# Editing a minibinder against a Burkholderia DUF2384 protein

The binder covers a mostly helical surface on a DUF2384 domain-containing protein from Burkholderia, where aliphatic and aromatic side chains lie among charged ones. The 68-residue minibinder meets this surface with helix 1, helix 3 and the loop that follows helix 3.

Target sequence: MDPDTTHTSTPPSSLDQFISSLNDPGGANSMISARRFAVALQIDMPTLAQLAGVDRNAVRSERMQRFLQDAIKVIQAAADVSGDVQRALSWYRNEPLSTFDDKTAEQLVSDGRADDLLRYIFALREGAAG

Starting binder sequence: PSRYERARAAFQQFWRLYDRTRDPDAVLREFRRQGVSPEILRAVLRFLEFFHPSVAPEAREAFRRYLQ

The two are predicted to dock like this:
């Protein structure tokens, strides 16, 4: 059986597979691996620690976990709209958002503004509904 | 399906077609052939403006031609 065939055929399972790939194999069920997150975003661990506002020795800290959770919520919301995790990751890292003073989503999450960004994304969805 | 679900599906289809053609006019001709409503097209443009602003100016001009 080809490992990249239909057993990943549902769109939610593709996003779910991305989220699942971030689990820390040595940690509790809810722990997110900072290292796997950094690999997925193509950044190094010192950069991730700086974005999260933690010392490089504190990458398993509660502050890092809250940062990762916020980042994943934003990436998930973008991927849900676009249907493509890689586009959502590229947007997260690279697209300056004019509504947010040309900051990227990554910069907004680093600034503690993930909730503002999520509210805006939900407002875009609500505008499409009506 | 809800209006949001139709807009989301159209936005996702935009990218599948755009990846192959790199031509937003070709994508919008296909949307018109399928009968995608003006309201759905406007929602797709708003998603493009936020999620892919580098593509949005060319697509906005094409949308204006098809929404007149």
């Amino acid at each position: 059986m080809d490992p990249d065939t239909t057993h990943t055929s549902t769109p939610p399972s593709s996003l779910d597979q991305f989220i699942s790939s971030l689990n820390d194999p040595g940690g509790a069920n809810s722990m997110i691996s900072a290292r796997r997150f950094a690999v997925a975003l193509q950044i190094d661990m010192p950069t991730l620690a700086q974005l999260a506002g933690v010392d490089r020795n504190a990458v398993r800290s509660e502050r890092m976990q809250r940062f990762l959770q916020d980042a994943i919520k934003v990436i998930q919301a973008a991927a849900d709209v676009s249907g493509d995790v890689q586009r959502a990751l590229s947007w997260y890292r690279n697209e300056p958002l004019s509504t947010f003073d040309d900051k990227t989503a990554e910069q907004l999450v680093s600034d503690g503004r993930a909730d503002d960004l999520l509210r805006y994304i939900f407002a875009l969805r609500e505008g499409a509904a009506g | 399906p809800s209006r949001y679900e139709r807009a989301r599906a159209a936005f996702q289809q935009f990218w599948r077609l755009y990846d192959r053609t790199r031509d937003p006019d070709a994508v919008l001709r296909e949307f018109r052939r399928q009968g995608v409503s003006p309201e759905i097209l406007r929602a797709v443009l708003r998603f493009l403006e936020f999620f892919h602003p580098s593509v949005a100016p060319e697509a906005r001009e094409a949308f204006r031609r098809y929404l007149q």

All structures and effects on binding described here are computed predictions, not measurements. Each mutant carries one edit to the running best, initially the starting binder, and an edit is carried forward only if it improves the prediction.

## 1. Arg8 to Asn

Arg8, on binder helix 1, forms a salt bridge with target Asp80, hydrogen-bonds to its backbone and rests against Val81. The predicted verdict on Asn: strongly destabilizing for binding.

Asn keeps the backbone bond and the packing but loses the salt bridge, and binder Tyr4 and Gln12 also lose their bonds to Asp80. The long, positive Arg probably holds this polar network together.

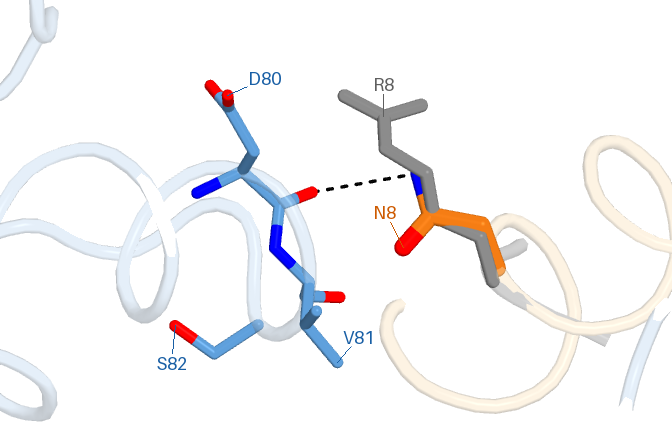
Arg8 to Asn, with the old side chain in gray, the new one in orange and target Asp80, Val81 and Ser82 in blue. These views use one predicted model apiece and draw its polar contacts as dashes; a bond that most other predictions lack is treated as absent in the text.

## 2. Phe50 to Trp

Phe50, on binder helix 3, lies against target Trp91, Leu97, Leu117, Tyr120, Ile121 and Leu124, and its backbone hydrogen-bonds to Trp91. With Trp here, predicted binding goes down sharply.

Most of the packing survives, but the Leu97 contact and the backbone bond disappear, as do some hydrogen bonds from helix 1. The larger ring may be unable to fit without shifting the binder.

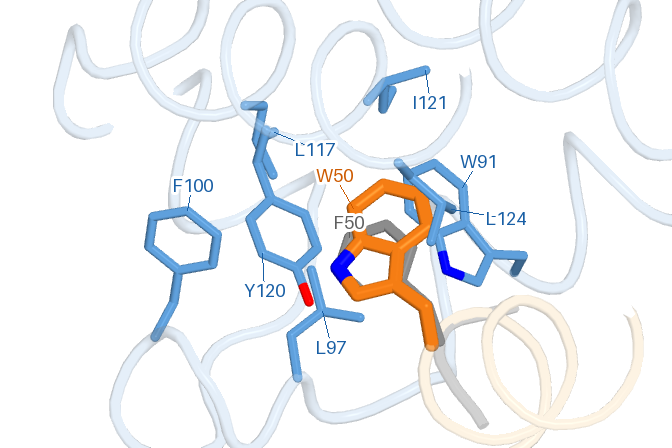
Phe50 to Trp among target Trp91, Leu97, Leu117, Tyr120, Ile121 and Leu124.

## 3. Tyr4 to Arg

On binder helix 1, Tyr4 hydrogen-bonds to target Asp80 and Arg125 while leaning on Arg125 and Ala129. Given Arg instead, the model would expect diminished binding.

Arg retains the Ala129 contact and finds a salt bridge with target Glu126, but leaves Asp80 and Arg125. The new charge pair apparently cannot replace the ring and its hydroxyl.

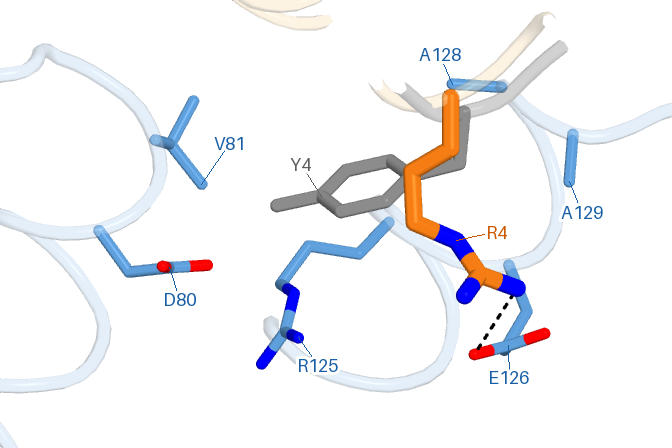
Tyr4 to Arg near target Asp80, Arg125, Glu126 and Ala129.

## 4. Phe51 to Glu

Phe51, on binder helix 3, nestles among target Ala78, Val81, Trp91 and Ile121. The change to Glu is predicted to be severely destabilizing for binding.

The mutant's placement is too uncertain for its contacts to be read. A plausible cause is the cost of stripping water from a carboxylate in nonpolar surroundings.

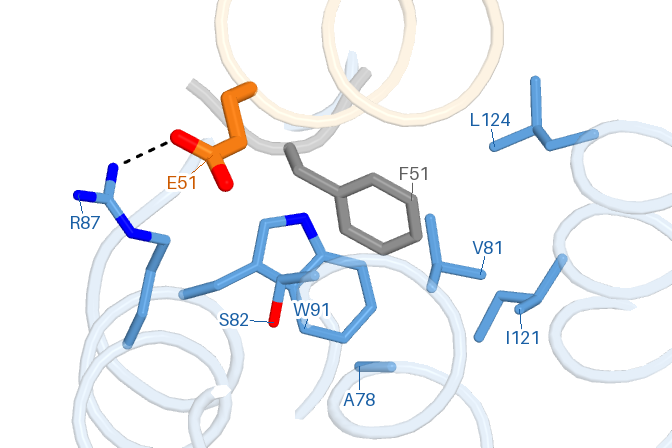
Phe51 to Glu with target Ala78, Val81, Trp91 and Ile121.

## 5. Arg3 to Met

Arg3, early in binder helix 1, touches target Ala128 and Ala129. With Met, modelled binding more or less stays put, and the edit is set aside.

Met touches the same alanines, suggesting that this contact needs no charge. Binder Tyr4 loses its hydrogen bond to target Arg125 at little apparent cost.

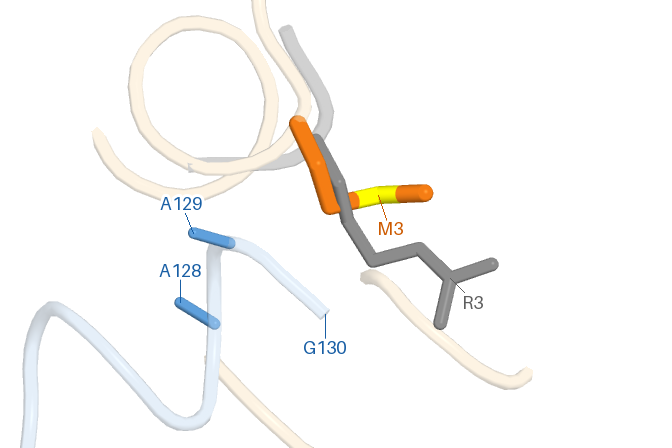
Arg3 to Met beside target Ala128, Ala129 and Gly130.

## 6. Gln12 to Glu

Gln12, on binder helix 1, hydrogen-bonds to the backbone of target Asp80 and Val81 and contacts Ser82 and Gly83. Given Glu, the model would expect greatly diminished binding.

Glu keeps only the Gly83 contact, and target Asp80 also loses its hydrogen bond with binder Tyr4 and its salt bridge with Arg8. An amide can donate hydrogen bonds to backbone carbonyls, whereas a carboxylate cannot, and its charge probably repels Asp80.

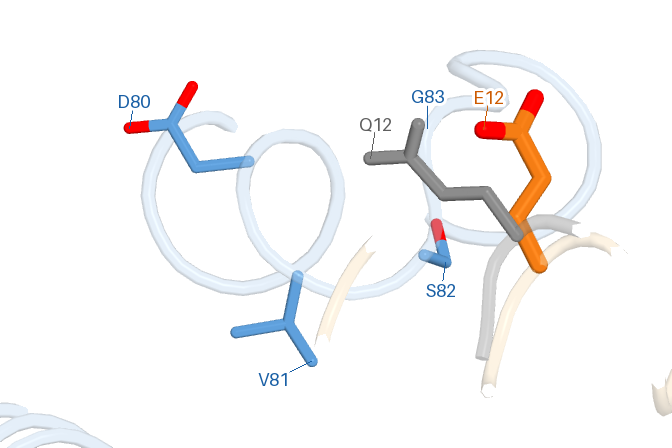
Gln12 to Glu beside target Asp80, Val81, Ser82 and Gly83.

## 7. Ser54 to Arg

Ser54, in the binder loop after helix 3, only grazes target Glu95. The computed verdict on Arg: roughly neutral for binding, so Ser stays.

Arg does form a salt bridge with Glu95. Competition from water and the cost of ordering a flexible side chain may cancel the benefit.

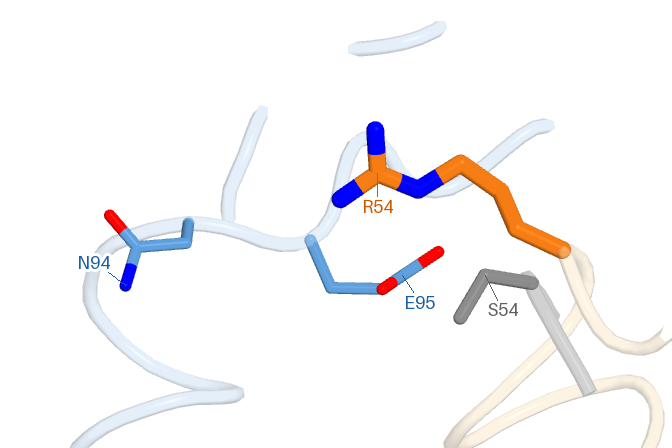
Ser54 to Arg near target Asn94 and Glu95.

## 8. Glu39 to Ala

Glu39, on binder helix 3, makes no lasting contact with the target. With Ala, predicted binding goes up, and this mutant becomes the running best.

Ala makes no lasting contact either, so the contacts do not explain the gain. Its strong preference for helices, or the removal of a negative charge, might contribute.

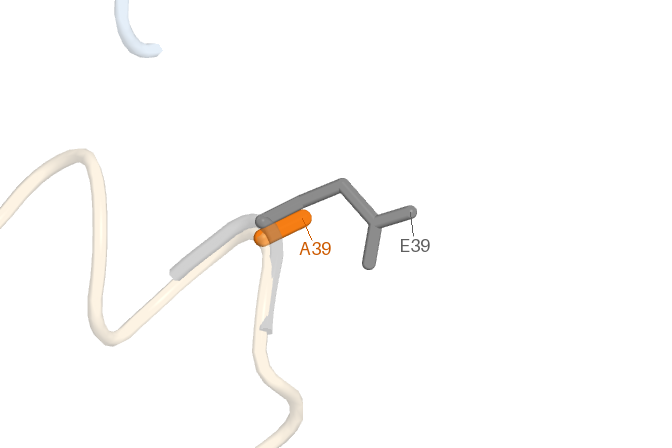
Glu39 to Ala, with no target residue close enough to draw.

## 9. Phe50 to Ile

In the running best, which now carries Ala39, binder Phe50 contacts target Trp91, Leu97, Tyr120, Ile121 and Leu124. Given Ile, the model would expect much weaker binding.

Ile makes a backbone hydrogen bond to Trp91 but packs against only Tyr120 and Leu124, and contacts elsewhere rearrange. Though hydrophobic, this shorter, branched side chain seems unable to span the patch.

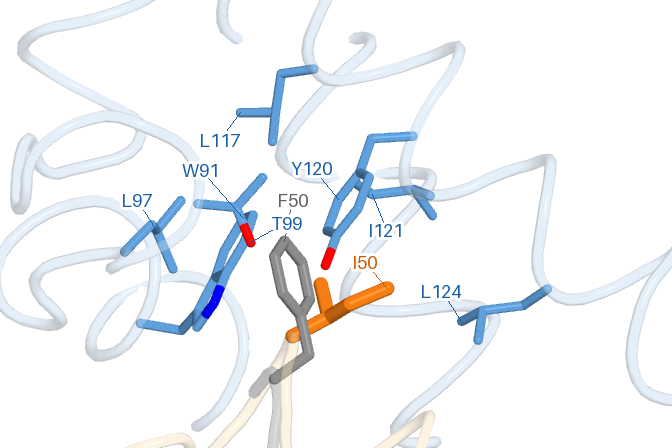
Phe50 to Ile among target Trp91, Leu97, Tyr120, Ile121 and Leu124.

## 10. Phe51 to Val

Binder Phe51 sits against target Ala78, Val81 and Trp91 in the running best. The change to Val is computed to be strongly destabilizing for binding.

Val touches target Ser82 and Arg87 instead, and the salt bridge from binder Asp19 to Arg87 is among the other losses. Val is probably too small to fill the space the ring leaves.

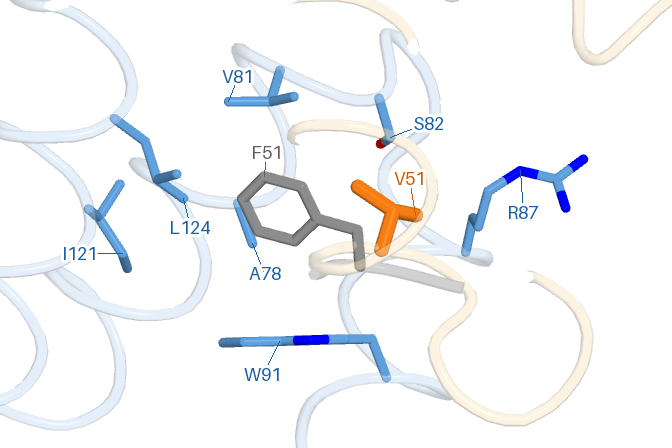
Phe51 to Val with target Ala78, Val81, Ser82, Arg87 and Trp91.

## 11. Phe51 to Trp

This edit enlarges the binder ring that meets target Ala78, Val81 and Trp91. Predicted binding goes down, though less than with Val.

Trp keeps those partners, reaches target Ile121 and adds a backbone hydrogen bond to Trp91, but binder Phe50 loses its packing against Trp91. The extra bulk may gain contacts at its neighbor's expense.

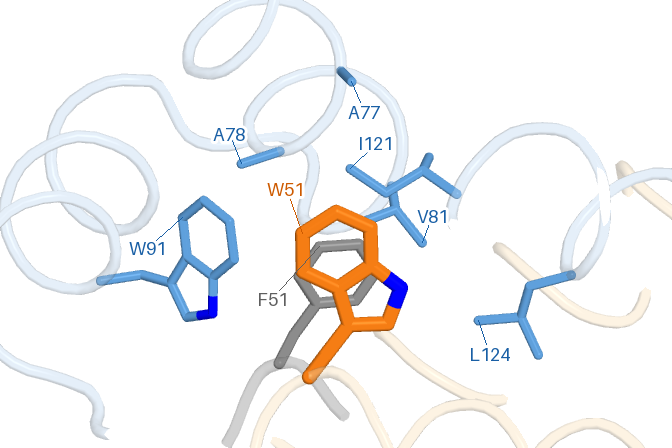
Phe51 to Trp among target Ala78, Val81, Trp91 and Ile121.

## 12. Tyr4 to Met

Binder Tyr4 combines hydrogen bonds to target Asp80 and Arg125 with packing against Arg125 and Ala129. Given Met, the model would expect far weaker binding.

Met preserves the packing but makes neither hydrogen bond. Together with the Arg mutant, this suggests that the site favors a rigid ring with a polar tip.

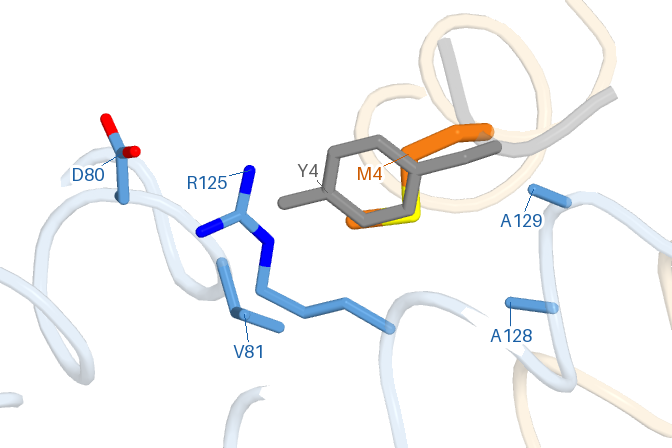
Tyr4 to Met near target Asp80, Arg125 and Ala129.

## 13. Phe50 to Asp

Here Asp replaces the binder ring that spans target Trp91, Leu97, Tyr120, Ile121 and Leu124. The predicted verdict: severely destabilizing for binding.

Asp reaches only Leu124. It likely pays both for leaving nonpolar surface uncovered and for bringing a charge up against it.

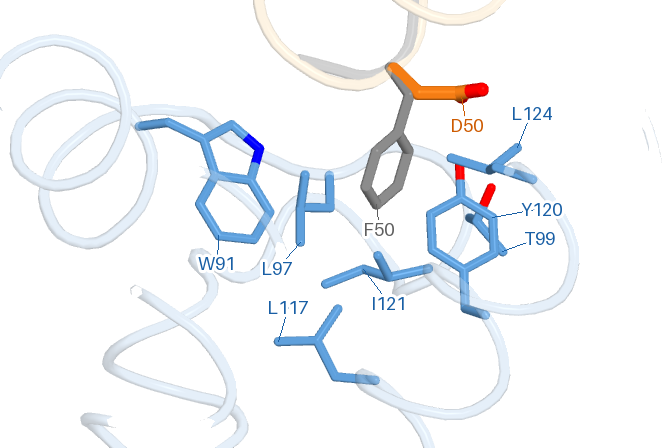
Phe50 to Asp with target Trp91, Leu97, Tyr120, Ile121 and Leu124.

## 14. Phe51 to Tyr

This edit adds a hydroxyl to the binder ring facing target Ala78, Val81 and Trp91. Modelled binding goes down.

Tyr touches the same residues, so the contacts offer no explanation. One possibility is that the hydroxyl is partly buried without a hydrogen-bonding partner.

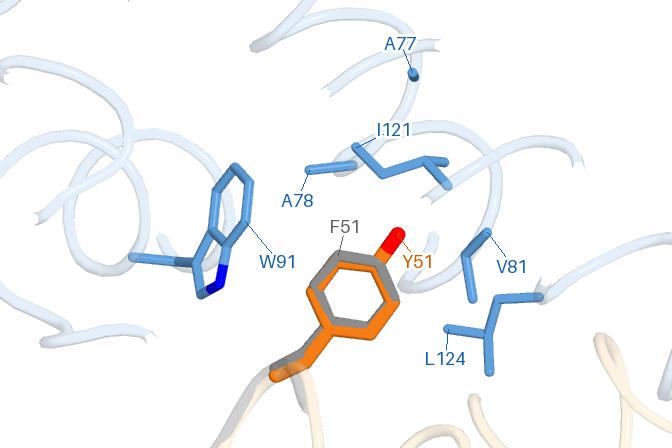
Phe51 to Tyr among target Ala78, Val81 and Trp91.

## 15. Arg60 to Ile

Arg60, on binder helix 4, has no consistent partner on the target. Given Ile, the model would expect improved binding, so Ile60 joins Ala39 in the running best.

Ile also lacks a consistent partner. The effect is presumably indirect, perhaps through packing within the binder.

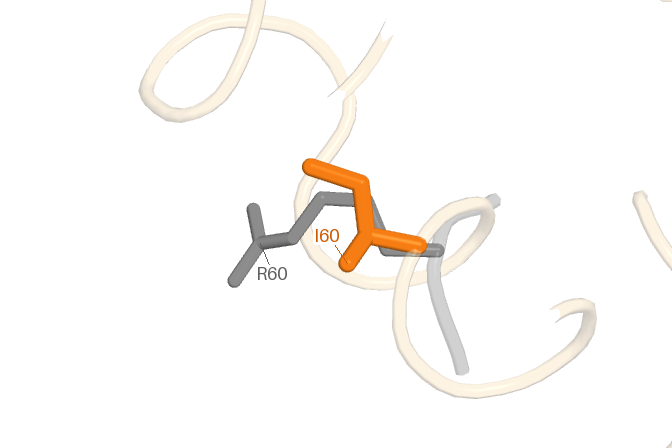
Arg60 to Ile, with no target residue near enough to show.

## 16. Ser54 to Gly

In the new running best, binder Ser54 hydrogen-bonds to target Glu95 through both its backbone and its side chain. The change to Gly is predicted to be destabilizing for binding.

Gly has no stable hold on the target. Binder Tyr4 and Arg8 regain bonds to target Asp80 that the running best lacks, and binder Phe50 regains target Leu117. Losing Glu95 and loosening the loop probably outweigh these gains.

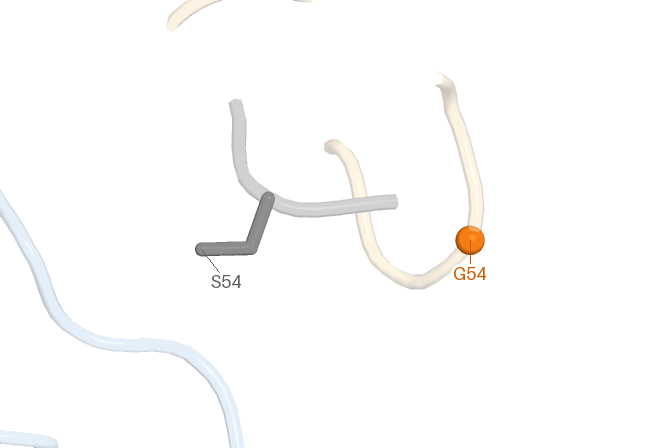
Ser54 to Gly, with the old binder laid onto the new pose and no target residue close enough to draw.

## 17. His52 to Ala

His52, in the same binder loop, rests against target Arg87. With Ala, predicted binding goes up, making this mutant the running best.

Ala merely brushes target Glu95. Elsewhere, binder Tyr4 recovers its hydrogen bond and Arg8 its salt bridge to target Asp80, while binder Phe50 reaches target Leu117. A smaller residue may let the binder settle better, but the Gly54 mutant shows the same recoveries, so they cannot be the whole explanation.

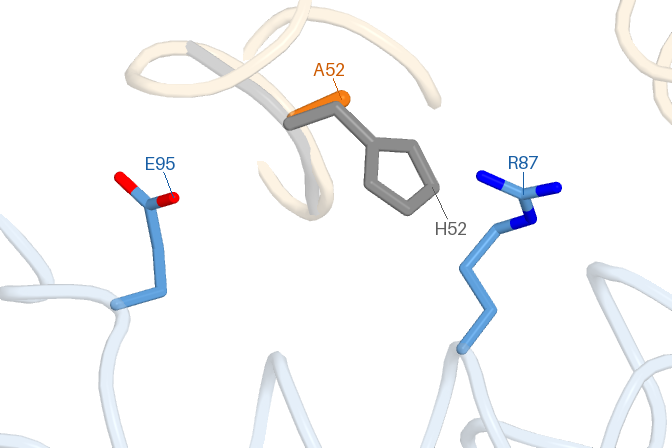
His52 to Ala near target Arg87 and Glu95.

## The best design

The best design overall combines Glu39 to Ala, Arg60 to Ile and His52 to Ala. It is predicted to bind far better than the start, and its interface is modelled with confidence.

Final binder sequence: PSRYERARAAFQQFWRLYDRTRDPDAVLREFRRQGVSPAILRAVLRFLEFFAPSVAPEAIEAFRRYLQ

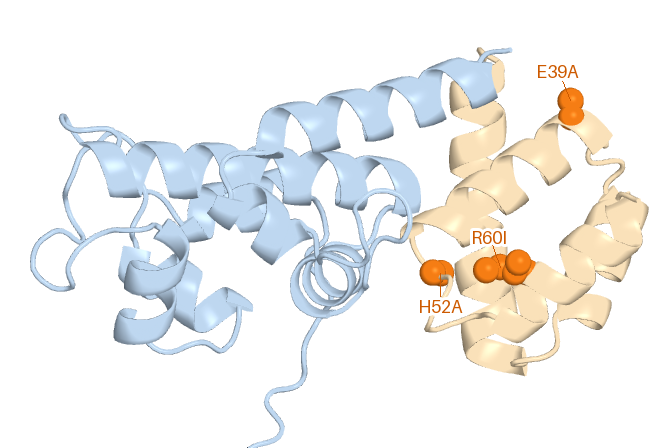
The final complex, with the target in pale blue, the binder in pale orange and the side chains that differ from the start as orange spheres.

## What this target wants from a binder

The predictions favor Phe at binder positions 50 and 51, covering the nonpolar surface around target Val81, Trp91, Ile121 and Leu124. Smaller or acidic replacements are very costly at both. Even other aromatics fall short, with Trp heavily penalized at 50, and Trp and Tyr less so at 51.

On binder helix 1, they favor Tyr4, Arg8 and Gln12, which offer a hydroxyl-tipped ring, a long positive side chain and a neutral hydrogen-bond donor to the region around target Asp80. An acid at position 12 is best avoided, whereas position 3 accepts either Arg or Met. Binder Phe11, Trp15, Asp19, Ala43, Phe47 and Pro53 also contact the target, but no mutant tests them.

In the binder loop, the predictions prefer Ala to His at 52, and Ser to Gly at 54, opposite target Glu95. Outside the interface, they favor Ala39 and Ile60 over the charged originals. They give little reason to add a contact for its own sake, since neither Arg4 nor Arg54 improves predicted binding despite its new salt bridge.